# Reading a nanobody interface, edit by edit

The starting design is a nanobody that sits against a helix and neighboring loops of its target, a RidA family protein from a Candidatus Lokiarchaeota archaeon. All structures and outcomes here are computed predictions, untested by experiment.

Target sequence: MKEVINPGTPVAGPYSPGIKIGKNIYISGQGWAEESSDISKQTYQTLNNIKKIINSAGGKVSHIVATTVYLKNIEDFDKMNSTYQRFFEDNGVTKGFPARSTVEVSNLPKAAMLIEIDATAILKQ

Starting nanobody: QVQLVESGGGLVQVGGSLRLSCVVSGSIDENDFLGWYRQAPGKRREMVADIVVVDLTFYAGSVKGRFTISRDNAKKTSYLQMNNVKPEDTGVYYCRLNAFPFYWGQGTQVTVSS

A model of the two together, with the target as the first chain:
Amino acid sequence: MKEVINPGTPVAGPYSPGIKIGKNIYISGQGWAEESSDISKQTYQTLNNIKKIINSAGGKVSHIVATTVYLKNIEDFDKMNSTYQRFFEDNGVTKGFPARSTVEVSNLPKAAMLIEIDATAILKQ
Amino acid sequence: QVQLVESGGGLVQVGGSLRLSCVVSGSIDENDFLGWYRQAPGKRREMVADIVVVDLTFYAGSVKGRFTISRDNAKKTSYLQMNNVKPEDTGVYYCRLNAFPFYWGQGTQVTVSS
């Protein structure tokens, strides 16, 4: 039986912020962009939004097992990667980072977005 | 419930200094951005400075080198030190906590006089 995870924020379409089935948590692609925000700020904020969704389902950042990173510009990879690592370290994850794919995309849903990230988490037994 | 209270606004002469404070009541996560935005008359609210933990900071280009943001997580407080202020720094300064969702303070007026 699936359970919708909604931390109380509006959604931009016919999707849930997260879905929990048993111990598995599926998190929709997250992003946050203000005009003129840079890739490092967007990366950190996007991951923190994912954290909030996981927290509302009873999990924590260390439960993330997989992410997909969608970049508007692949040349942002190094700055994204540094900030991504910083976020996990800030949340107590220094080894055993999630499985990850990183790709460049033609467009993201909003003009100011430089990054979108989705995630899957598994609660421990 | 989260509530933000700004203080320290007022009149300051060109080239002068001013320090803004923002106290957060309620629970705060150190990974949440706690920062400062401003709005001049007839313009959109724009980011001035933002901070997560003590050493991850972001500044608008127009204030870099002149303004410094800091954060005291024990006091749940953000500070904006404004040095060498210019007329274009005039506006209402808002504290913002980005805890997904956003929380805003009521704003404090900063007026730079020549």

Numbering runs sequentially along each chain, without an antibody scheme. In the binder's first recognition loop, CDR1, F33 rests on the target helix while D29 and D32 pair with its lysines. CDR2 meets target K41, Y44 and R86, and CDR3 reaches target T9 and W32. Each design edits the best nanobody so far, called the baseline.

## 1. N31D, P101G and F102K

What happens when N31D and F102K add charges and P101G loosens CDR3? Binder N31 hydrogen-bonds to target Y44, K51 and N91, P101 grazes target T9, and F102 leans on target W32.

The modelled interaction gets much weaker, and the nanobody has no reliable placement. Altered hydrogen bonding, extra flexibility or the missing ring could each contribute.

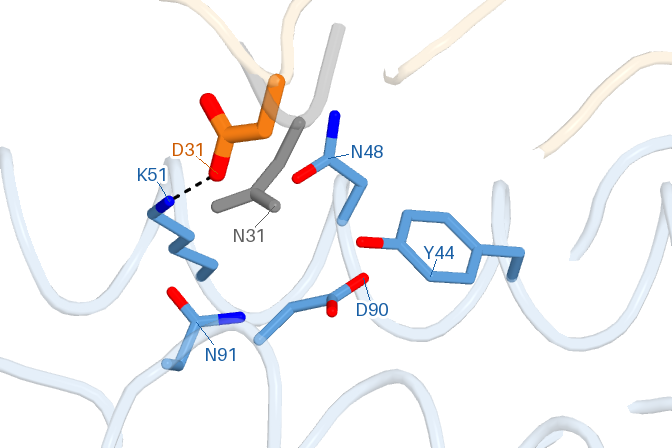
N31D, with the old side chain in gray, the new in orange, and target Y44, N48, K51, D90 and N91 in blue. Each close-up shows one of several predicted models, with close polar atoms joined by dashes; the text follows the consensus of the predictions, so the two can differ.

## 2. D32V, F58M and P101L

How do the hydrophobic edits D32V, F58M and P101L fare? Binder D32 bonds with target N48 and K52, F58 lies over target D38, S40 and K41, and P101 skims target T9.

The calculation strongly disfavors this design and leaves its position uncertain. Valine cannot replace aspartate's hydrogen bond or salt bridge, which may be part of the cost.

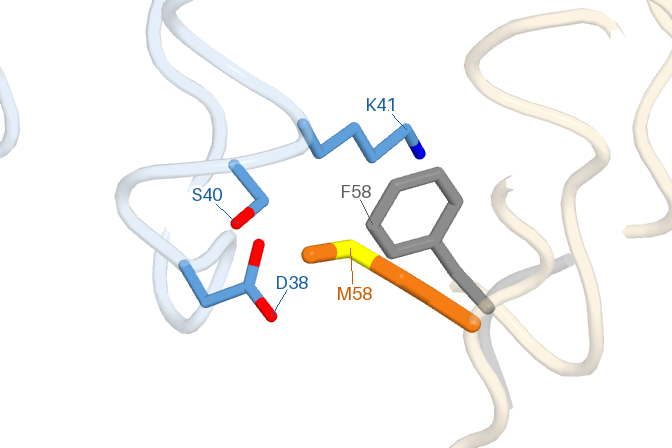
F58M laid onto the earlier pose, beside target D38, S40 and K41.

## 3. N31D and V52F

What about pairing N31D with V52F? Both old residues meet target Y44, the asparagine by a hydrogen bond and the valine by packing.

By the model, this design is far less likely to bind, and no dependable arrangement emerges. Aspartate gives up asparagine's side-chain hydrogen bond donor, while phenylalanine may crowd the target's tyrosine.

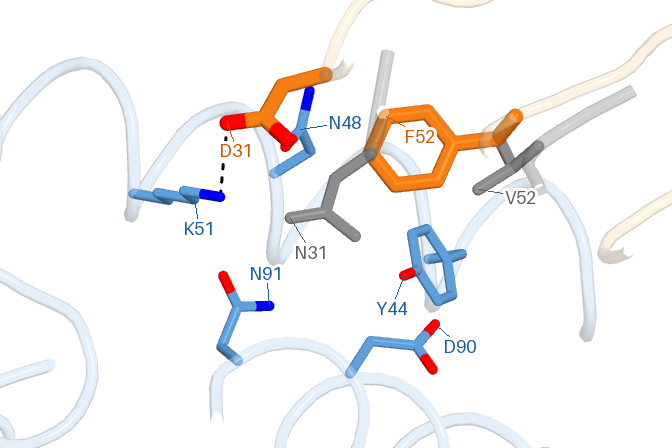
N31D and V52F near target Y44, N48, K51 and N91.

## 4. V54T, N98D and F102K

What comes of the polar edits V54T, N98D and F102K? Binder V54 has no steady partner, N98 hydrogen-bonds to target Q45, and F102 rests against target W32.

This design outperforms the start in silico and becomes the baseline, with all three edits carried forward. Binder D98 hydrogen-bonds to target W32 and stays against Q45, despite the like charge of target E34 nearby. Binder K102 only brushes target W32 and E34, and T54 makes no lasting contact. The new hydrogen bond plausibly helps, though no edit is isolated.

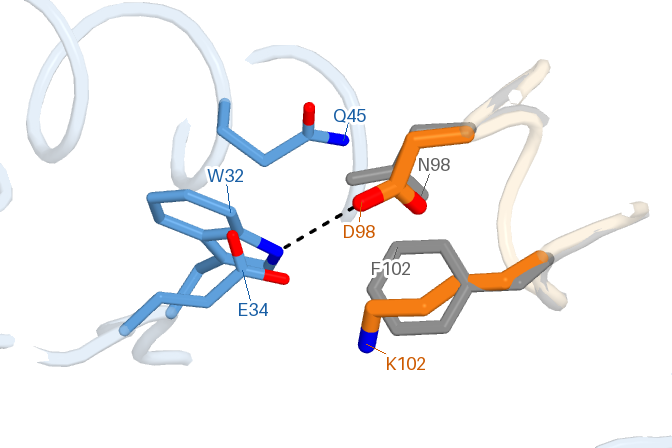
N98D and F102K with target W32, E34 and Q45.

## 5. D32N, R96F and F100N

How does the interface respond to D32N, R96F and F100N? Binder D32 and R96 form salt bridges with target K52 and E34 respectively, and F100 nestles among target P7, T9, N49, K52 and I53.

The design underperforms badly in silico, with no trustworthy placement. Removing charge pairs and a well-surrounded ring together probably strips away too much.

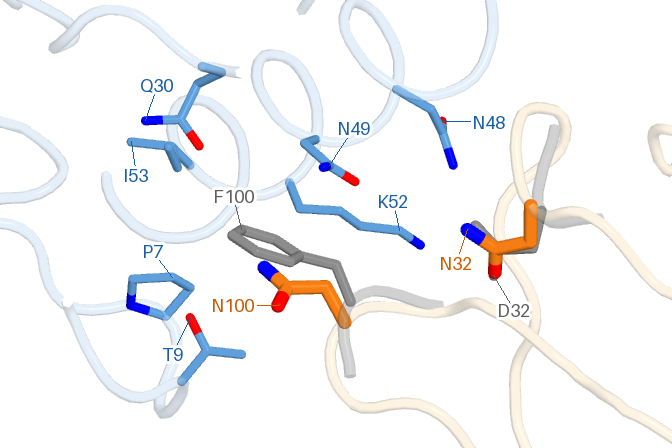
F100N and D32N laid onto the earlier pose, near target T9, N48, N49 and K52.

## 6. F33V and A99I

What if F33V shrinks one side chain while A99I enlarges another? Binder F33 covers target K41, Y44 and Q45, while A99 just reaches target K52.

Binding becomes much less likely, by the model. The valine keeps only target Q45, the isoleucine gains nothing, and binder N31 loses its hydrogen bonds to target N48, K51 and N91. The ring may help hold CDR1 in position.

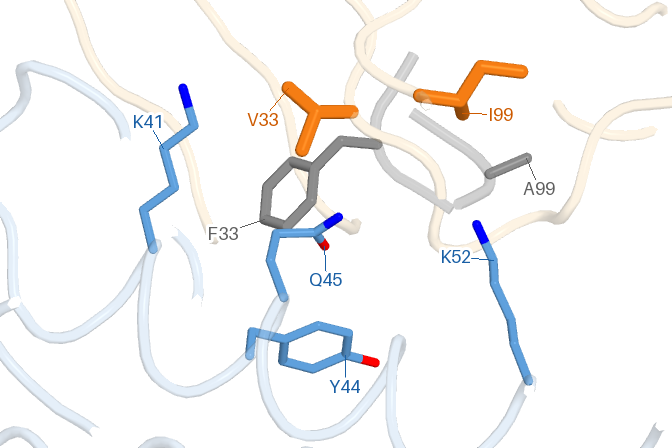
F33V and A99I against target K41, Y44, Q45 and K52.

## 7. V53T and F100L

Where do V53T and F100L lead? Binder V53 sits at the fringe of target Y44, R86 and D90, and F100 lies between the target's T9 loop and helix.

The modelled interaction is about unchanged, so the baseline stays. Binder T53 hydrogen-bonds to target R86, and L100 retains target T9, N49 and K52 but loses P7 and I53. Binder D98 also loses its packing against target Q45. Leucine may be an adequate substitute, or the new bond may offset a loss.

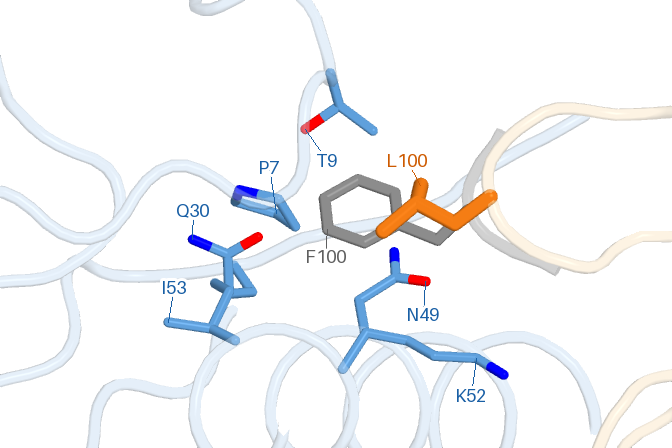
F100L among target P7, T9, N49, K52 and I53.

## 8. D32N, D98H and F100R

What does a shift toward positive charge through D32N, D98H and F100R do? Binder D32 and F100 both meet target K52, and D98 hydrogen-bonds to target W32.

This design is heavily disfavored by the calculation, which cannot place it with confidence. A likely problem is putting arginine near target K52 while removing an acid that pairs with that lysine.

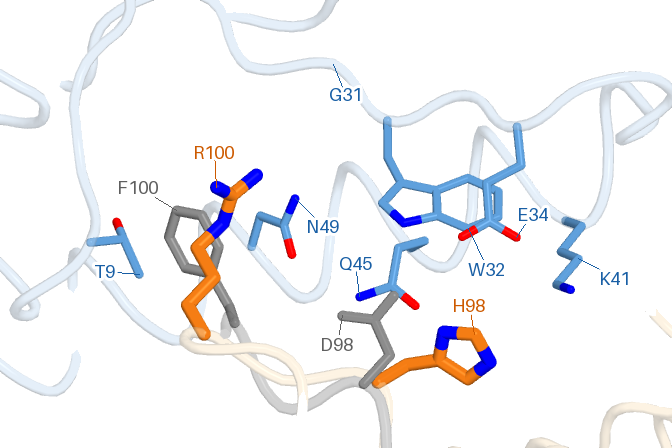
F100R and D98H laid onto the earlier pose, near target T9, W32, E34 and Q45.

## 9. L56R and A99S

How do L56R and A99S play out? Binder L56 leans on target Y44, and A99 has only glancing contact with target K52.

The modelled interaction gets stronger, and both edits join the baseline. Binder R56 keeps target Y44, lies along target R86 despite their like charges, and forms a salt bridge with target D90. Binder S99 remains peripheral.

The nanobody shifts, bringing its framework residue E46 against target E35, while CDR1 gives up some polar contacts. Arginine probably suits this spot because its long chain can pack while its tip reaches an acid, though the serine and the shift may contribute.

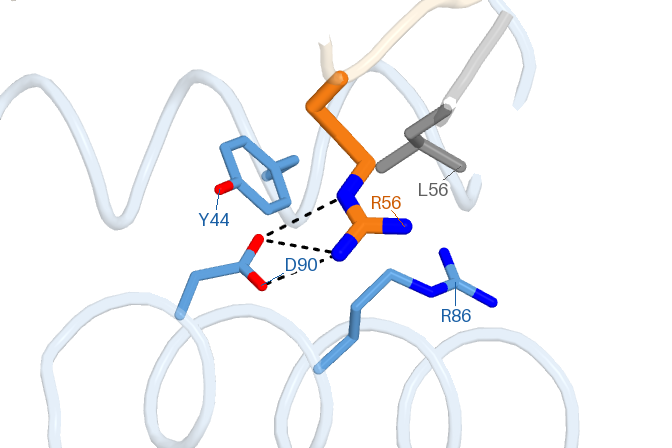
L56R beside target Y44, R86 and D90.

## 10. Y59I, F100A and K102R

What follows from Y59I, F100A and K102R? Binder F100 now spans target P7 through P10 and K52, while binder Y59 and K102 graze target D38 and E34 respectively.

In silico, the design underperforms by a wide margin. The alanine reaches only target G8 and T9, the isoleucine has no steady partner, and binder E46 loses target E35 and S36. Binder R102 settles against target W32, but that seems too little to repay the lost packing.

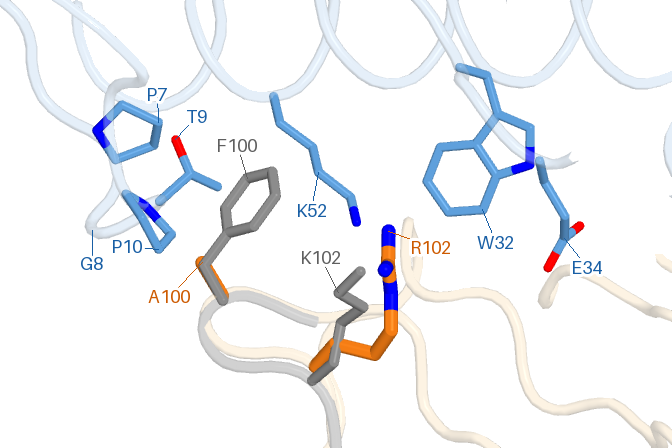
F100A and K102R with target P7 through P10, W32, E34 and K52.

## 11. I28L, R56L and S99G

What if R56L restores the original leucine, alongside I28L and S99G? Binder R56 contacts target Y44, R86 and D90, S99 brushes target K52, and I28 has no regular partner.

The calculation disfavors this design. Binder L56 still meets target Y44 and R86, but the salt bridge is gone, and the other edits add no contacts of their own. The pose shifts, regaining CDR1 bonds and shedding framework contacts. This supports a role for the arginine without isolating it.

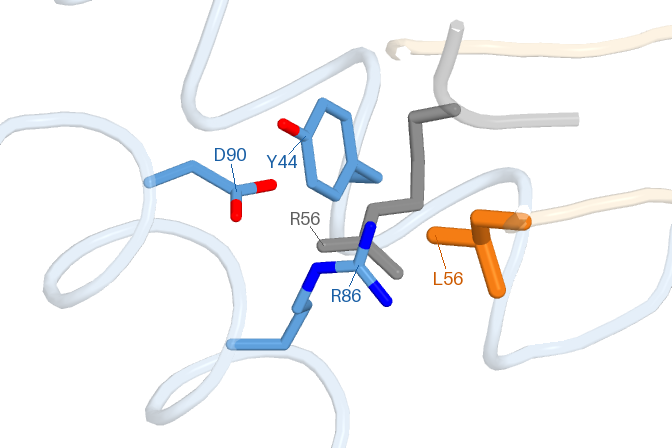
R56L beside target Y44, R86 and D90.

## 12. F33Y and F58M

How does the target receive F33Y and F58M? Binder F33 sits on target Y44, Q45 and N48, and F58 on target S40, K41 and Y44.

The modelled interaction weakens sharply. In a shifted pose, the tyrosine meets target K41 and Y44, the methionine meets only target D38, and several framework contacts disappear. The helix face may fit plain phenyl rings too closely to accept these substitutes.

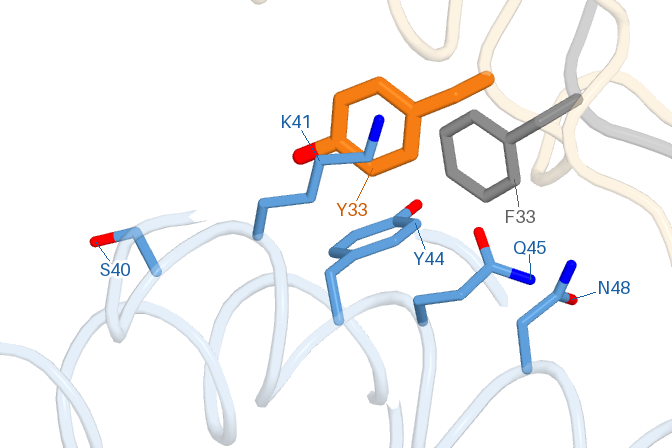
F33Y against target S40, K41, Y44, Q45 and N48.

## 13. N31L and F100V

What is the effect of the branched side chains in N31L and F100V? Binder N31 hydrogen-bonds to target N48 and K51, and F100 lines the target's P7 to P10 loop.

The model rates this design far less likely to bind and finds no convincing pose. Leucine's side chain cannot hydrogen-bond, and valine may be too short to cover the loop.

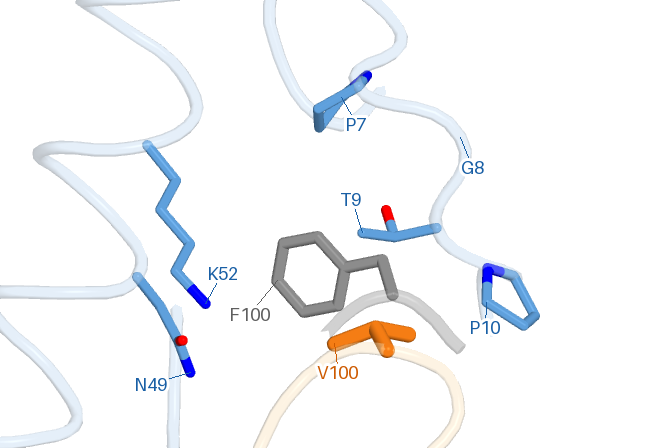
F100V near target P7 through P10, N49 and K52.

## 14. N31R and F58Y

What do the larger residues of N31R and F58Y bring? Binder N31 bonds to target K51, and F58 lies across target S40, K41 and Y44.

The design is strongly disfavored by the calculation, and its contacts are too uncertain to read. Arginine could repel target K51, and tyrosine's hydroxyl might lack room.

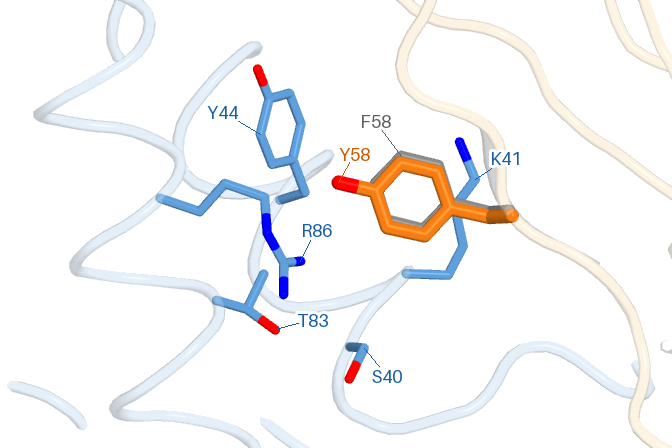
F58Y laid onto the earlier pose, near target S40, K41, Y44, T83 and R86.

## 15. F33Y, R56W and F58V

What happens when F33Y, R56W and F58V redistribute the aromatic rings? All three old residues touch target Y44, and binder R56 also pairs with target D90.

This design greatly underperforms in silico. The pose shifts, with the tyrosine on target K41 and Y44, the tryptophan on target Y44, T83 and R86, and the valine out of steady contact. Tryptophan's bulk apparently cannot make up for the lost salt bridge, ring and framework contacts.

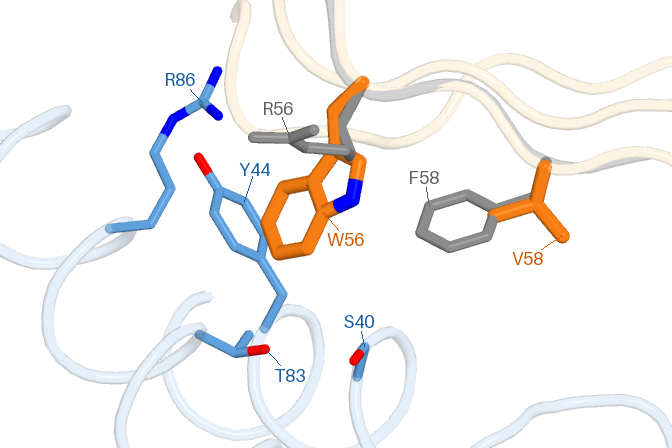
R56W and F58V, with the old binder laid onto the new pose, near target S40, Y44, T83 and R86.

## 16. F33W and T54G

How does a bigger ring, F33W, fare together with T54G? Binder F33 rests on target Y44, Q45 and N48, while T54 skims target Y44.

The modelled interaction becomes far weaker, with no settled pose. Tryptophan may be too large here, or glycine may loosen CDR2.

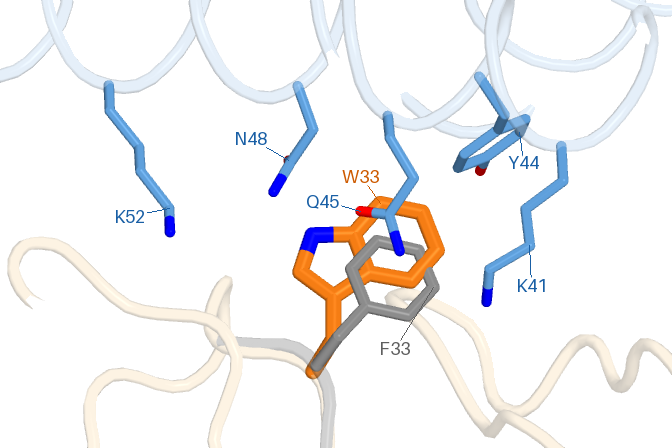
F33W among target K41, Y44, Q45, N48 and K52.

## 17. D50G and R56H

What do D50G and R56H do to CDR2? Binder D50 forms a salt bridge with target K41, as R56 does with target D90.

By the model, binding is much less likely, and the placement is unreliable. Glycine has no charge to offer, and histidine is shorter than arginine and mostly neutral, so both pairings are probably lost.

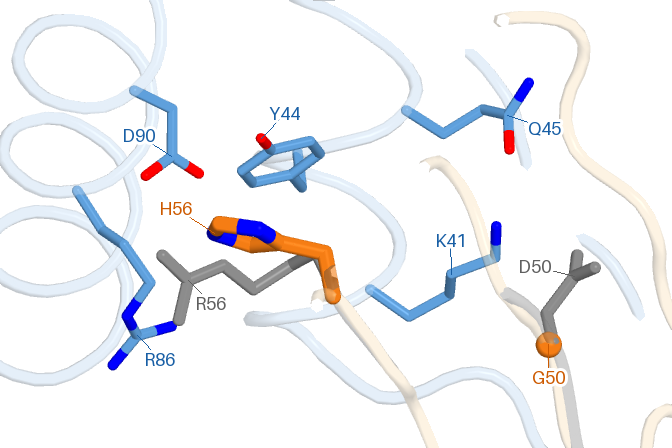
R56H and D50G laid onto the earlier pose, near target K41, Y44, R86 and D90.

## 18. F33W and S99V

What if F33W comes with S99V? Binder F33 lies against the target helix at Y44, Q45 and N48, and S99 lightly meets target K52.

The calculation disfavors the pair by a large margin and gives no clear pose. Tryptophan has now fared poorly with different partners, which suggests crowding at binder position 33.

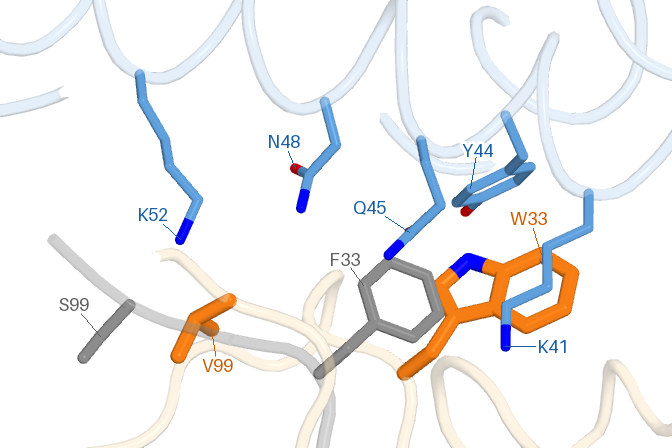
F33W and S99V with target K41, Y44, Q45, N48 and K52.

## What this target wants

The best overall is design 9, which carries V54T, L56R, N98D, A99S and F102K. It has a confidently predicted interface and far outperforms the start in silico.

Final nanobody: QVQLVESGGGLVQVGGSLRLSCVVSGSIDENDFLGWYRQAPGKRREMVADIVVTDRTFYAGSVKGRFTISRDNAKKTSYLQMNNVKPEDTGVYYCRLDSFPKYWGQGTQVTVSS

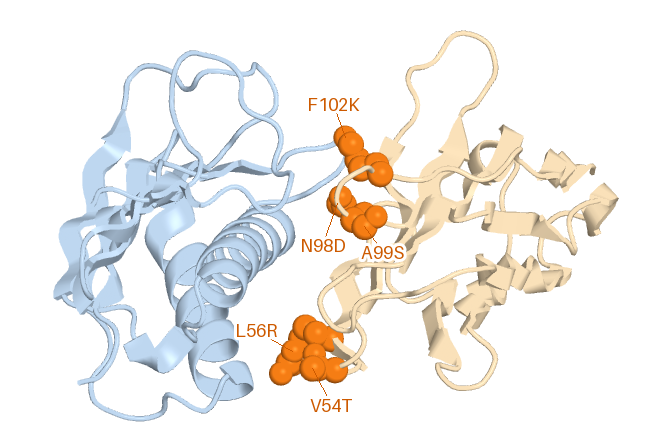
The final complex, with the target in pale blue, the binder in pale orange and side chains that differ from the start as orange spheres.

The predictions favor phenylalanines at binder positions 33 and 58, against the helix around target Y44, and a large hydrophobic residue at 100, against the target's P7 to P10 loop. Phenylalanine serves there, and leucine is tolerated in one paired design.

Around this core, they favor matched polar partners. Binder D32, D50, R56 and R96 pair with target K52, K41, D90 and E34 respectively. Binder N31 hydrogen-bonds to target N48 and K51, and binder D98 to target W32 and Q45. The framework takes part too, with binder Y37, E46 and M47 lining the target's E34 to S37 loop.

The calculation disfavors designs that remove those salt bridges, replace binder N31, alter the rings at 33 and 58, or put a small or polar residue at 100. Because the edits come in groups, these preferences are inferences, but together they point to closely fitted rings bordered by complementary charges.